# A nanobody against an mRNA interferase

The starting design is a nanobody that sits against the loops and a short strand of the target, a bacterial mRNA interferase. Each effect described here comes from an assessment of a computed structure, and neither structures nor outcomes are measured.

Target sequence: MTSSQPRRGEVWLVHIPGERKQRPCVILSADWLNRFARDVMAVPITTVARGAFPTRVELPAGEGGLKEQSWVKCDQVTTIEEGHLGRAPLGQLSLEKLAEIESAVRKALDL

Starting nanobody: EVQLVESGGGLVQAGGSLRLSCVASGIISSNDRLAWYRQPPGNERDWVATIVKGLTNYADSVKGRFTVSRDNAKNTLYLQMNSLEPEDTATYYCWDVDREIWGQGTLVTVSS

This is the structural model for those sequences.
């Protein structure tokens, strides 16, 4: 079975070149763009808690298939080659959490 | 070496229910991320549900109708499907996310 097409709002594991460990990310690029590009735009997720930070969005454990409470680092939108994504998503964020991430990214970019 | 075998598929009328099973040949733990996917005829594979540490996550299209669960003593993953609709017609696969192992699939056909 071939890898599925990444969709906006899905959580995927990423094999970042030069890093020992995979880490999860949220796909933010539009579905139409993901069908045509070999790269996606995504935001990394961490389990490292930091204090109040306006560009981090909290995700409860289980959200998006995540094992632990986590935070989306919305100031770190990055381009990821599809070949560095795992073979299938872990899960999908709720529309509410996706909207929070959208707002945090807008804030980070002063849009 | 874990292998996954799905069963329980078949023909069911719309509004009906069906329970799928996925038996693992090796030991699975609560920390293993297990998922159900489905591939409708002529379409791409779609994510359905994920379970890890007793926590569940569902695609919007099945939320409220499908329930994923596991019995670690039996190394078995389940998908309870209620209020089935014709668009639920697909081959259903179980997937061990962390080991990247697919089952061979079980066909579910929902007739109107």
């Amino acid at each position: 079975m071939t890898s599925s097409q990444p969709r906006r709002g899905e959580v995927w594991l990423v094999h970042i070149p030069g890093e020992r460990k995979q880490r999860p990310c949220v796909i933010l690029s539009a579905d139409w763009l993901n069908r045509f590009a070999r790269d996606v735009m995504a935001v990394p997720i961490t389990t490292v808690a930091r204090g109040a930070f306006p560009t981090r969005v909290e995700l409860p454990a289980g959200e998006g298939g995540l094992k632990e409470q986590s935070w989306v680092k919305c100031d770190q939108v990055t381009t990821i080659e599809e070949g560095h994504l795992g073979r299938a998503p872990l899960g999908q964020l709720s529309l509410e959490k996706l909207a929070e991430i959208e707002s945090a990214v807008r804030k980070a970019l002063d849009l | 070496e874990v292998q996954l075998v799905e069963s329980g598929g078949g023909l069911v009328q719309a509004g009906g229910s069906l329970r799928l099973s996925c038996v693992a040949s090796g030991i699975i733990s609560s920390n293993d991320r297990l998922a159900w996917y489905r591939q409708p005829p002529g379409n791409e594979r779609d994510w359905v549900a994920t379970i890890v540490k007793g926590l569940t996550n569902y695609a919007d299209s099945v939320k409220g109708r499908f329930t994923v669960s596991r019995d670690n003593a039996k190394n078995t993953l389940y998908l309870q499907m209620n209020s089935l609709e014709p668009e639920d017609t697909a081959t259903y696969y179980c997937w061990d996310v962390d080991r990247e192992i697919w089952g061979q699939g079980t066909l579910v056909t929902v007739s109107s």

Both chains are numbered sequentially, without an antibody numbering scheme. The nanobody's CDR1 and CDR2 face the target's Ala61–Lys67 loop, while CDR3 supplies Asp98 for a salt bridge with target Lys67. Along the target's Arg87–Gln92 stretch, the binder's Tyr37, Thr50 and Asn57 form hydrogen bonds to the backbone, and its Trp47, Trp95 and Glu100 add packing.

Each design is made from the best one so far, the incumbent, and compared with it. Replacements are always in the binder.

## p.Asn31Ser + p.Arg33Ser + p.Thr56Ile

What do two serines in CDR1 and an isoleucine in CDR2 do? They are predicted to weaken binding. The hydrogen bond from the binder's Asn31 to target Lys67 disappears. Arg33 bonds to the target's Gly65 backbone and lies against Lys67 and Leu90, whereas serine only grazes the loop. Ile56 finds no steady partner. Shorter CDR1 side chains may explain the loss, but none is tested alone.

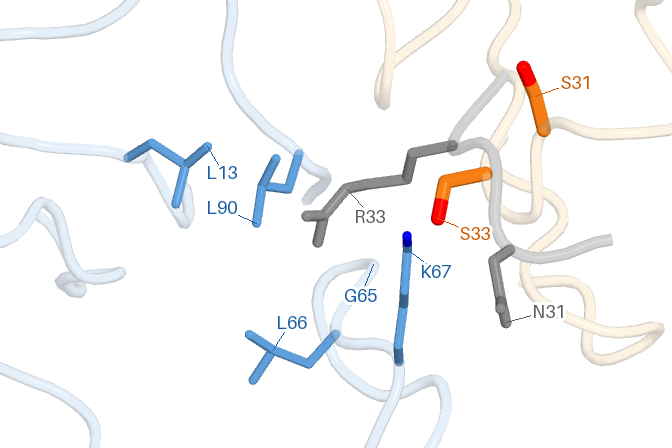
The replacements p.Arg33Ser and p.Asn31Ser near target Gly65, Lys67 and Leu90, with old side chains gray, new ones orange and target residues blue. These views use one predicted model apiece and draw its polar contacts as dashes; some don't hold up in repeat predictions, and the text doesn't count them.

## p.Val97Asn

Does a polar amide in CDR3 make a difference? Computed binding stays about the same. Valine only brushes target Leu90, and asparagine brushes Leu13, Ala88, Pro89 and Leu90 without settling on any. The starting design remains the incumbent.

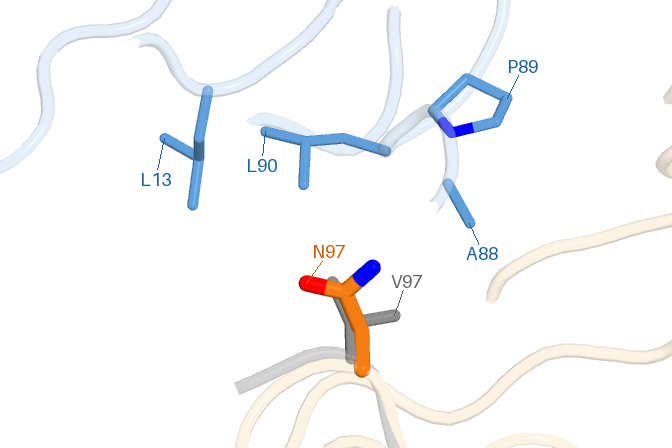
The replacement p.Val97Asn with target Leu13, Ala88, Pro89 and Leu90.

## p.Asn57Gly

What happens when this CDR2 side chain is removed? Computed binding goes down sharply, and the complex has no reliable arrangement. The binder's Asn57 rests on target Gly64 and hydrogen-bonds to the Gln92 backbone, linking both target segments. Glycine has no side chain to offer either.

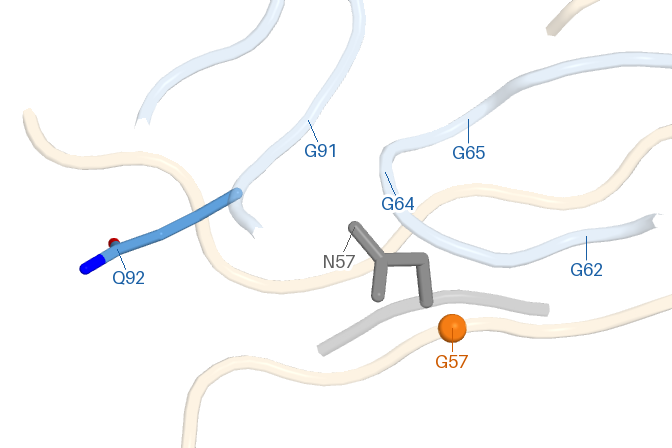
The replacement p.Asn57Gly with target Gly64 and Gln92.

## p.Asn57Arg

How does arginine fare in the same place? It is predicted to impair binding severely, leaving the nanobody's placement uncertain. Arginine can donate hydrogen bonds, but its length probably suits the space between target Gly64 and Gln92 poorly.

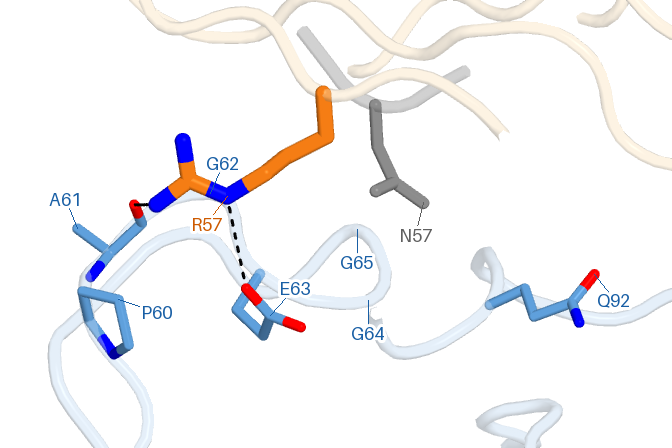
The replacement p.Asn57Arg with target Gly64, Gly65 and Gln92.

## p.Ser29Phe + p.Asn31Asp + p.Arg33Ile

What follows from reworking CDR1 this way? Computed binding falls steeply. The binder's Ser29 has no steady contact to lose, but isoleucine cannot reproduce Arg33's hydrogen bond to target Gly65. Without a dependable model, that is only one possible cause.

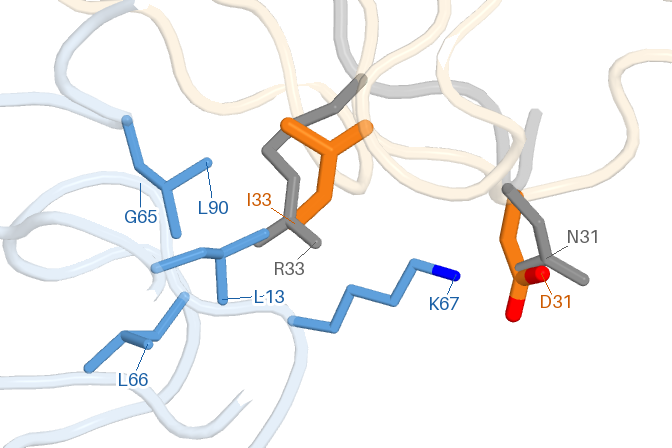
The replacements p.Arg33Ile and p.Asn31Asp with target Gly65, Lys67 and Leu90.

## p.Arg33Gln + p.Leu55Ile + p.Val97His

And one replacement in each CDR? Together they are predicted to weaken binding greatly, with no clear docking. Glutamine shortens the binder's reach toward target Gly65, isoleucine reshapes the side chain lying on Ala61 and Gly62, and histidine adds bulk near Leu90. Their effects cannot be separated.

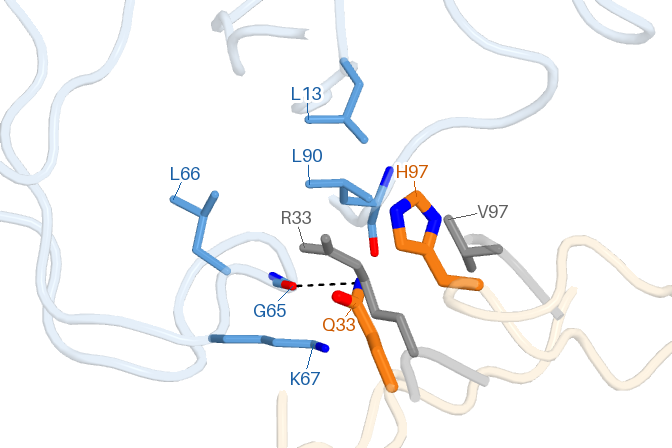
The replacements p.Arg33Gln and p.Val97His with target Gly65, Lys67 and Leu90.

## p.Val52Gly + p.Val97Thr + p.Arg99Lys

What comes of exchanging two valines and an arginine? Computed binding drops a long way, and the arrangement becomes doubtful. The binder's Val52 packs against target Lys67, while Val97 and Arg99 make little or no contact. Losing that packing is a plausible, unproven explanation.

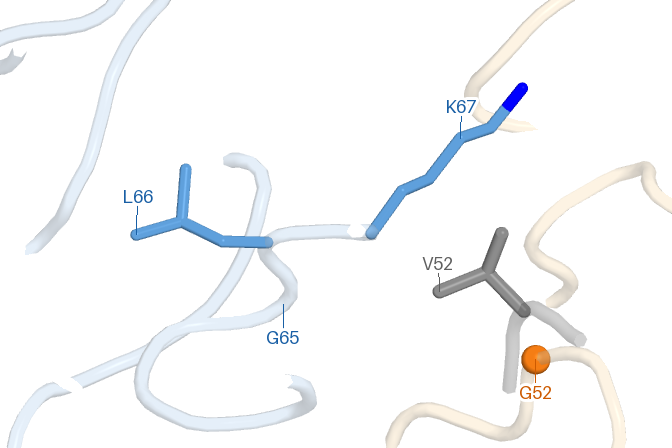
The replacement p.Val52Gly with target Gly65, Leu66 and Lys67.

## p.Leu55Trp

How does tryptophan do in CDR2? It is predicted to impair binding. The binder's Leu55 lies on target Ala61 and Gly62, a shallow surface that may not accommodate a double ring. The new model is too uncertain to confirm this.

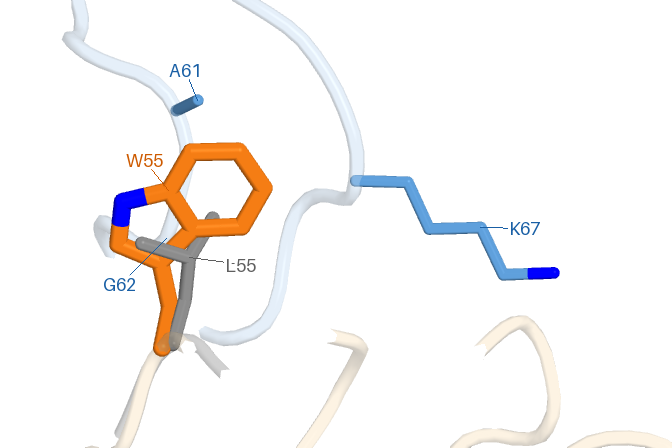
The replacement p.Leu55Trp with target Ala61, Gly62 and Lys67.

## p.Asn57Thr

Can threonine stand in for asparagine? Computed binding goes down, though less than with glycine or arginine, and no trustworthy placement emerges. Threonine is small and polar, but its hydroxyl may fall short of the target's Gln92 backbone.

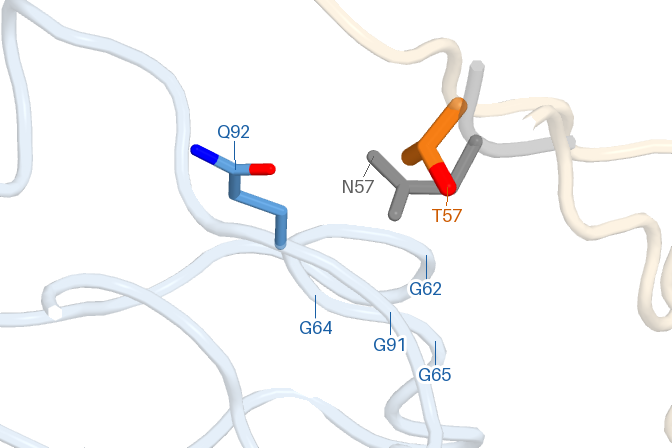
The replacement p.Asn57Thr with target Gly64 and Gln92.

## p.Arg33Trp + p.Asn57His + p.Ala59Asp

What do two rings and an acid bring? They are predicted to weaken binding drastically. The binder residues that bond to target Gly65 and Gln92 both change, and a charge arrives where Ala59 skims Gln92. With the complex unresolved, any of these could contribute.

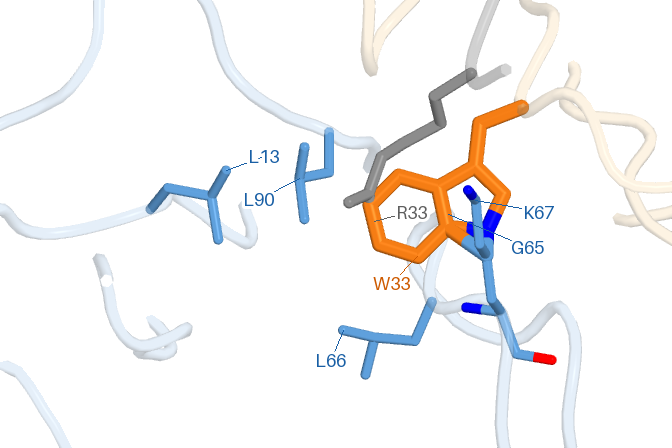
The replacement p.Arg33Trp with target Gly65, Lys67 and Leu90.

## p.Asn57Phe

What about phenylalanine alone? Computed binding is far lower, with no convincing fit. The ring cannot reproduce the amide's hydrogen bond to target Gln92 and may crowd Gly64. The incumbent is still the starting design.

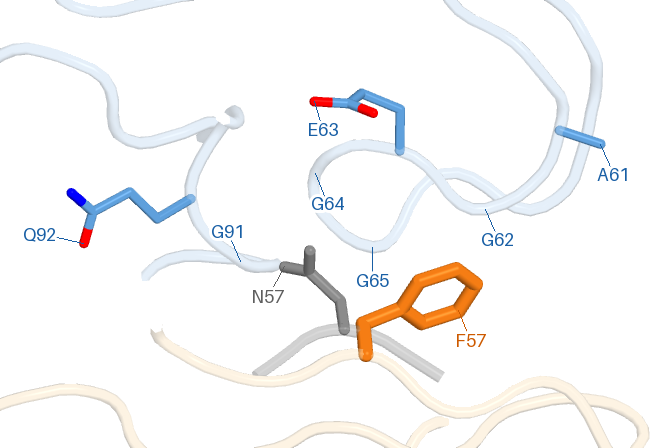
The replacement p.Asn57Phe with target Gly64, Gly65 and Gln92.

## p.Asp32Glu + p.Val97Asn + p.Glu100Asp

What happens when two acids change length alongside Asn97? The combination is predicted to strengthen binding greatly and becomes the incumbent. Where the binder's Glu100 merely packs against target Arg87, the shorter Asp100 forms a salt bridge. Glu32 now grazes target Lys67, and Asn97 touches Leu13 and Leu90 lightly.

Elsewhere, the binder's Lys53 gains a hydrogen bond to the Lys67 backbone, Asp60 gains one to Gln92, and Trp47 packs on Pro89. Since p.Val97Asn alone changes little, the acids probably matter, although neither is isolated.

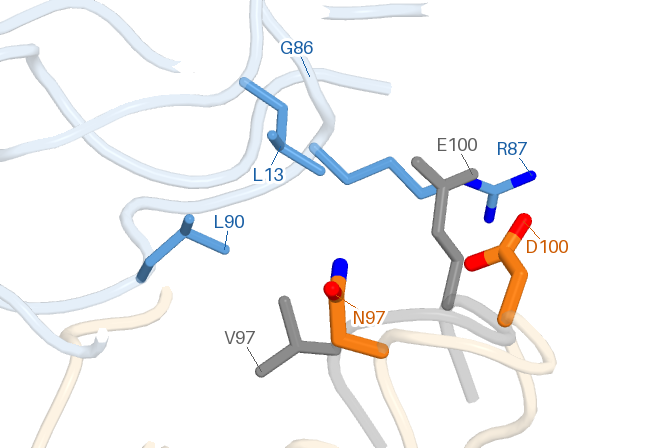
The replacements p.Glu100Asp and p.Val97Asn with target Leu13, Arg87 and Leu90.

## p.Asn31Gln + p.Arg33Tyr + p.Lys53His

How does this incumbent respond to new CDR1 and CDR2 side chains? Computed binding goes down heavily, and the placement is no longer reliable. All three original residues hydrogen-bond to the target loop, Asn31 and Lys53 at Lys67 and Arg33 at Gly65, so several links may be disturbed together.

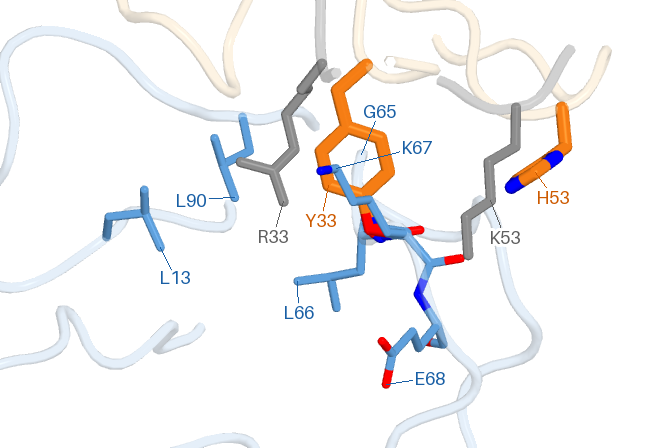
The replacements p.Arg33Tyr and p.Lys53His with target Gly65, Lys67 and Leu90.

## p.Asn97Thr

What does threonine offer in CDR3? It is predicted to improve binding, and this design takes over as incumbent. A glancing contact becomes real packing on target Leu90, plausibly through threonine's methyl group. The gain comes although the binder's Asp46 loses a salt bridge with target Arg7 and Trp47 loses its packing on Pro89.

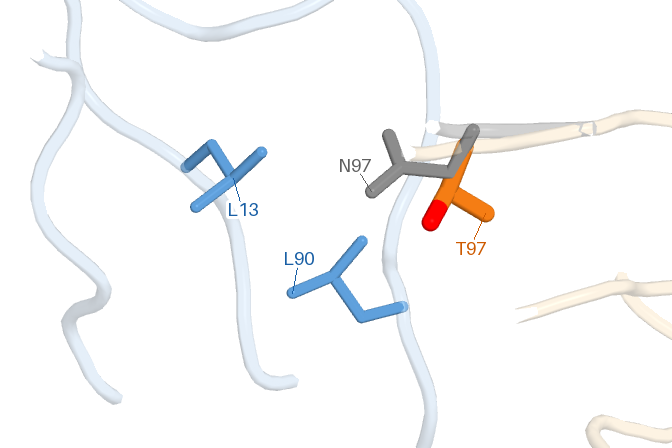
The replacement p.Asn97Thr with target Leu13 and Leu90.

## p.Leu55Tyr + p.Trp95Val + p.Thr97Asn

What if asparagine returns with a tyrosine and a valine? Computed binding goes up, making this the incumbent. Tyr55 covers target Ala61 and Gly62 as leucine does, and Asn97 now packs on Leu90. Val95 gives up tryptophan's contacts with Ala88 and Leu90.

In the framework, the binder's Glu44 gains a salt bridge with target Arg35 and packs on Gln5, while Arg45 leaves Met1 and bonds to the Thr2 backbone. The local contacts do not explain the gain. A small repositioning might, but no single replacement can be credited.

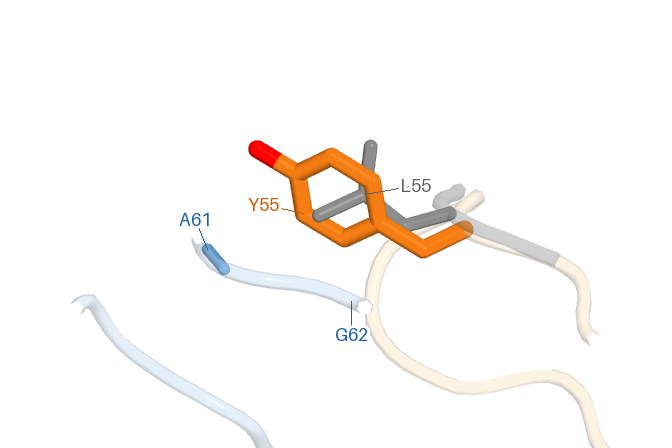
The replacement p.Leu55Tyr with target Ala61 and Gly62.

## p.Asn57Phe

How does phenylalanine behave in this changed background? It is predicted to impair binding severely, again without a credible arrangement. The binder's Asn57 still links target Gly64 and Gln92 in the incumbent, so the same loss of a hydrogen bond probably applies.

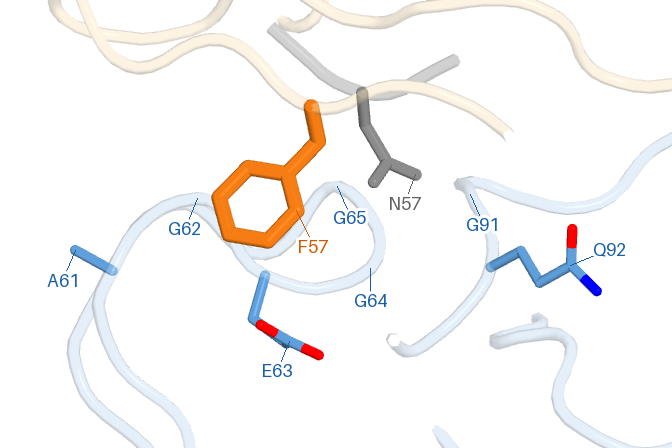
The replacement p.Asn57Phe with target Gly64, Gly65 and Gln92.

## The resulting design

The best design carries p.Asp32Glu + p.Leu55Tyr + p.Trp95Val + p.Val97Asn + p.Glu100Asp. Its predicted binding is far stronger than the starting design's, and its interface is modelled with confidence.

Final nanobody: EVQLVESGGGLVQAGGSLRLSCVASGIISSNERLAWYRQPPGNERDWVATIVKGYTNYADSVKGRFTVSRDNAKNTLYLQMNSLEPEDTATYYCVDNDRDIWGQGTLVTVSS

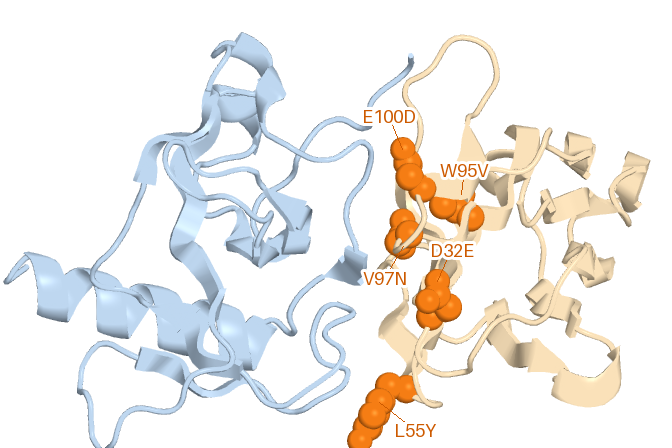
The whole final complex, with the target pale blue, the binder pale orange and side chains that differ from the start as orange spheres.

## What this target wants from a binder

The predictions favor hydrogen bonds to the target's exposed backbone. The clearest case is binder Asn57, whose compact amide fits between target Gly64 and Gln92 and outperforms glycine, threonine, arginine and phenylalanine. The binder's Tyr37 and Thr50 bond to Pro89 and Leu90, with Trp47 packing alongside.

At the target's Gly65–Lys67 segment, the predictions favor keeping binder Asn31, Arg33, Val52 and Lys53. Arg33 lies close to the like-charged Lys67, yet every design replacing it fares worse, though always with other replacements present.

Acids suit the target's basic residues: binder Asp98 pairs with Lys67, Asp100 with Arg87 and Glu44 with Arg35. Binder position 97 accepts a small side chain against Leu90, with threonine ahead of asparagine in the one direct comparison. Position 55 can cover Ala61 and Gly62 with leucine or tyrosine. The predictions argue against tryptophan there, against replacing Asn57, and against reworking several contacts to the Lys67 loop at once.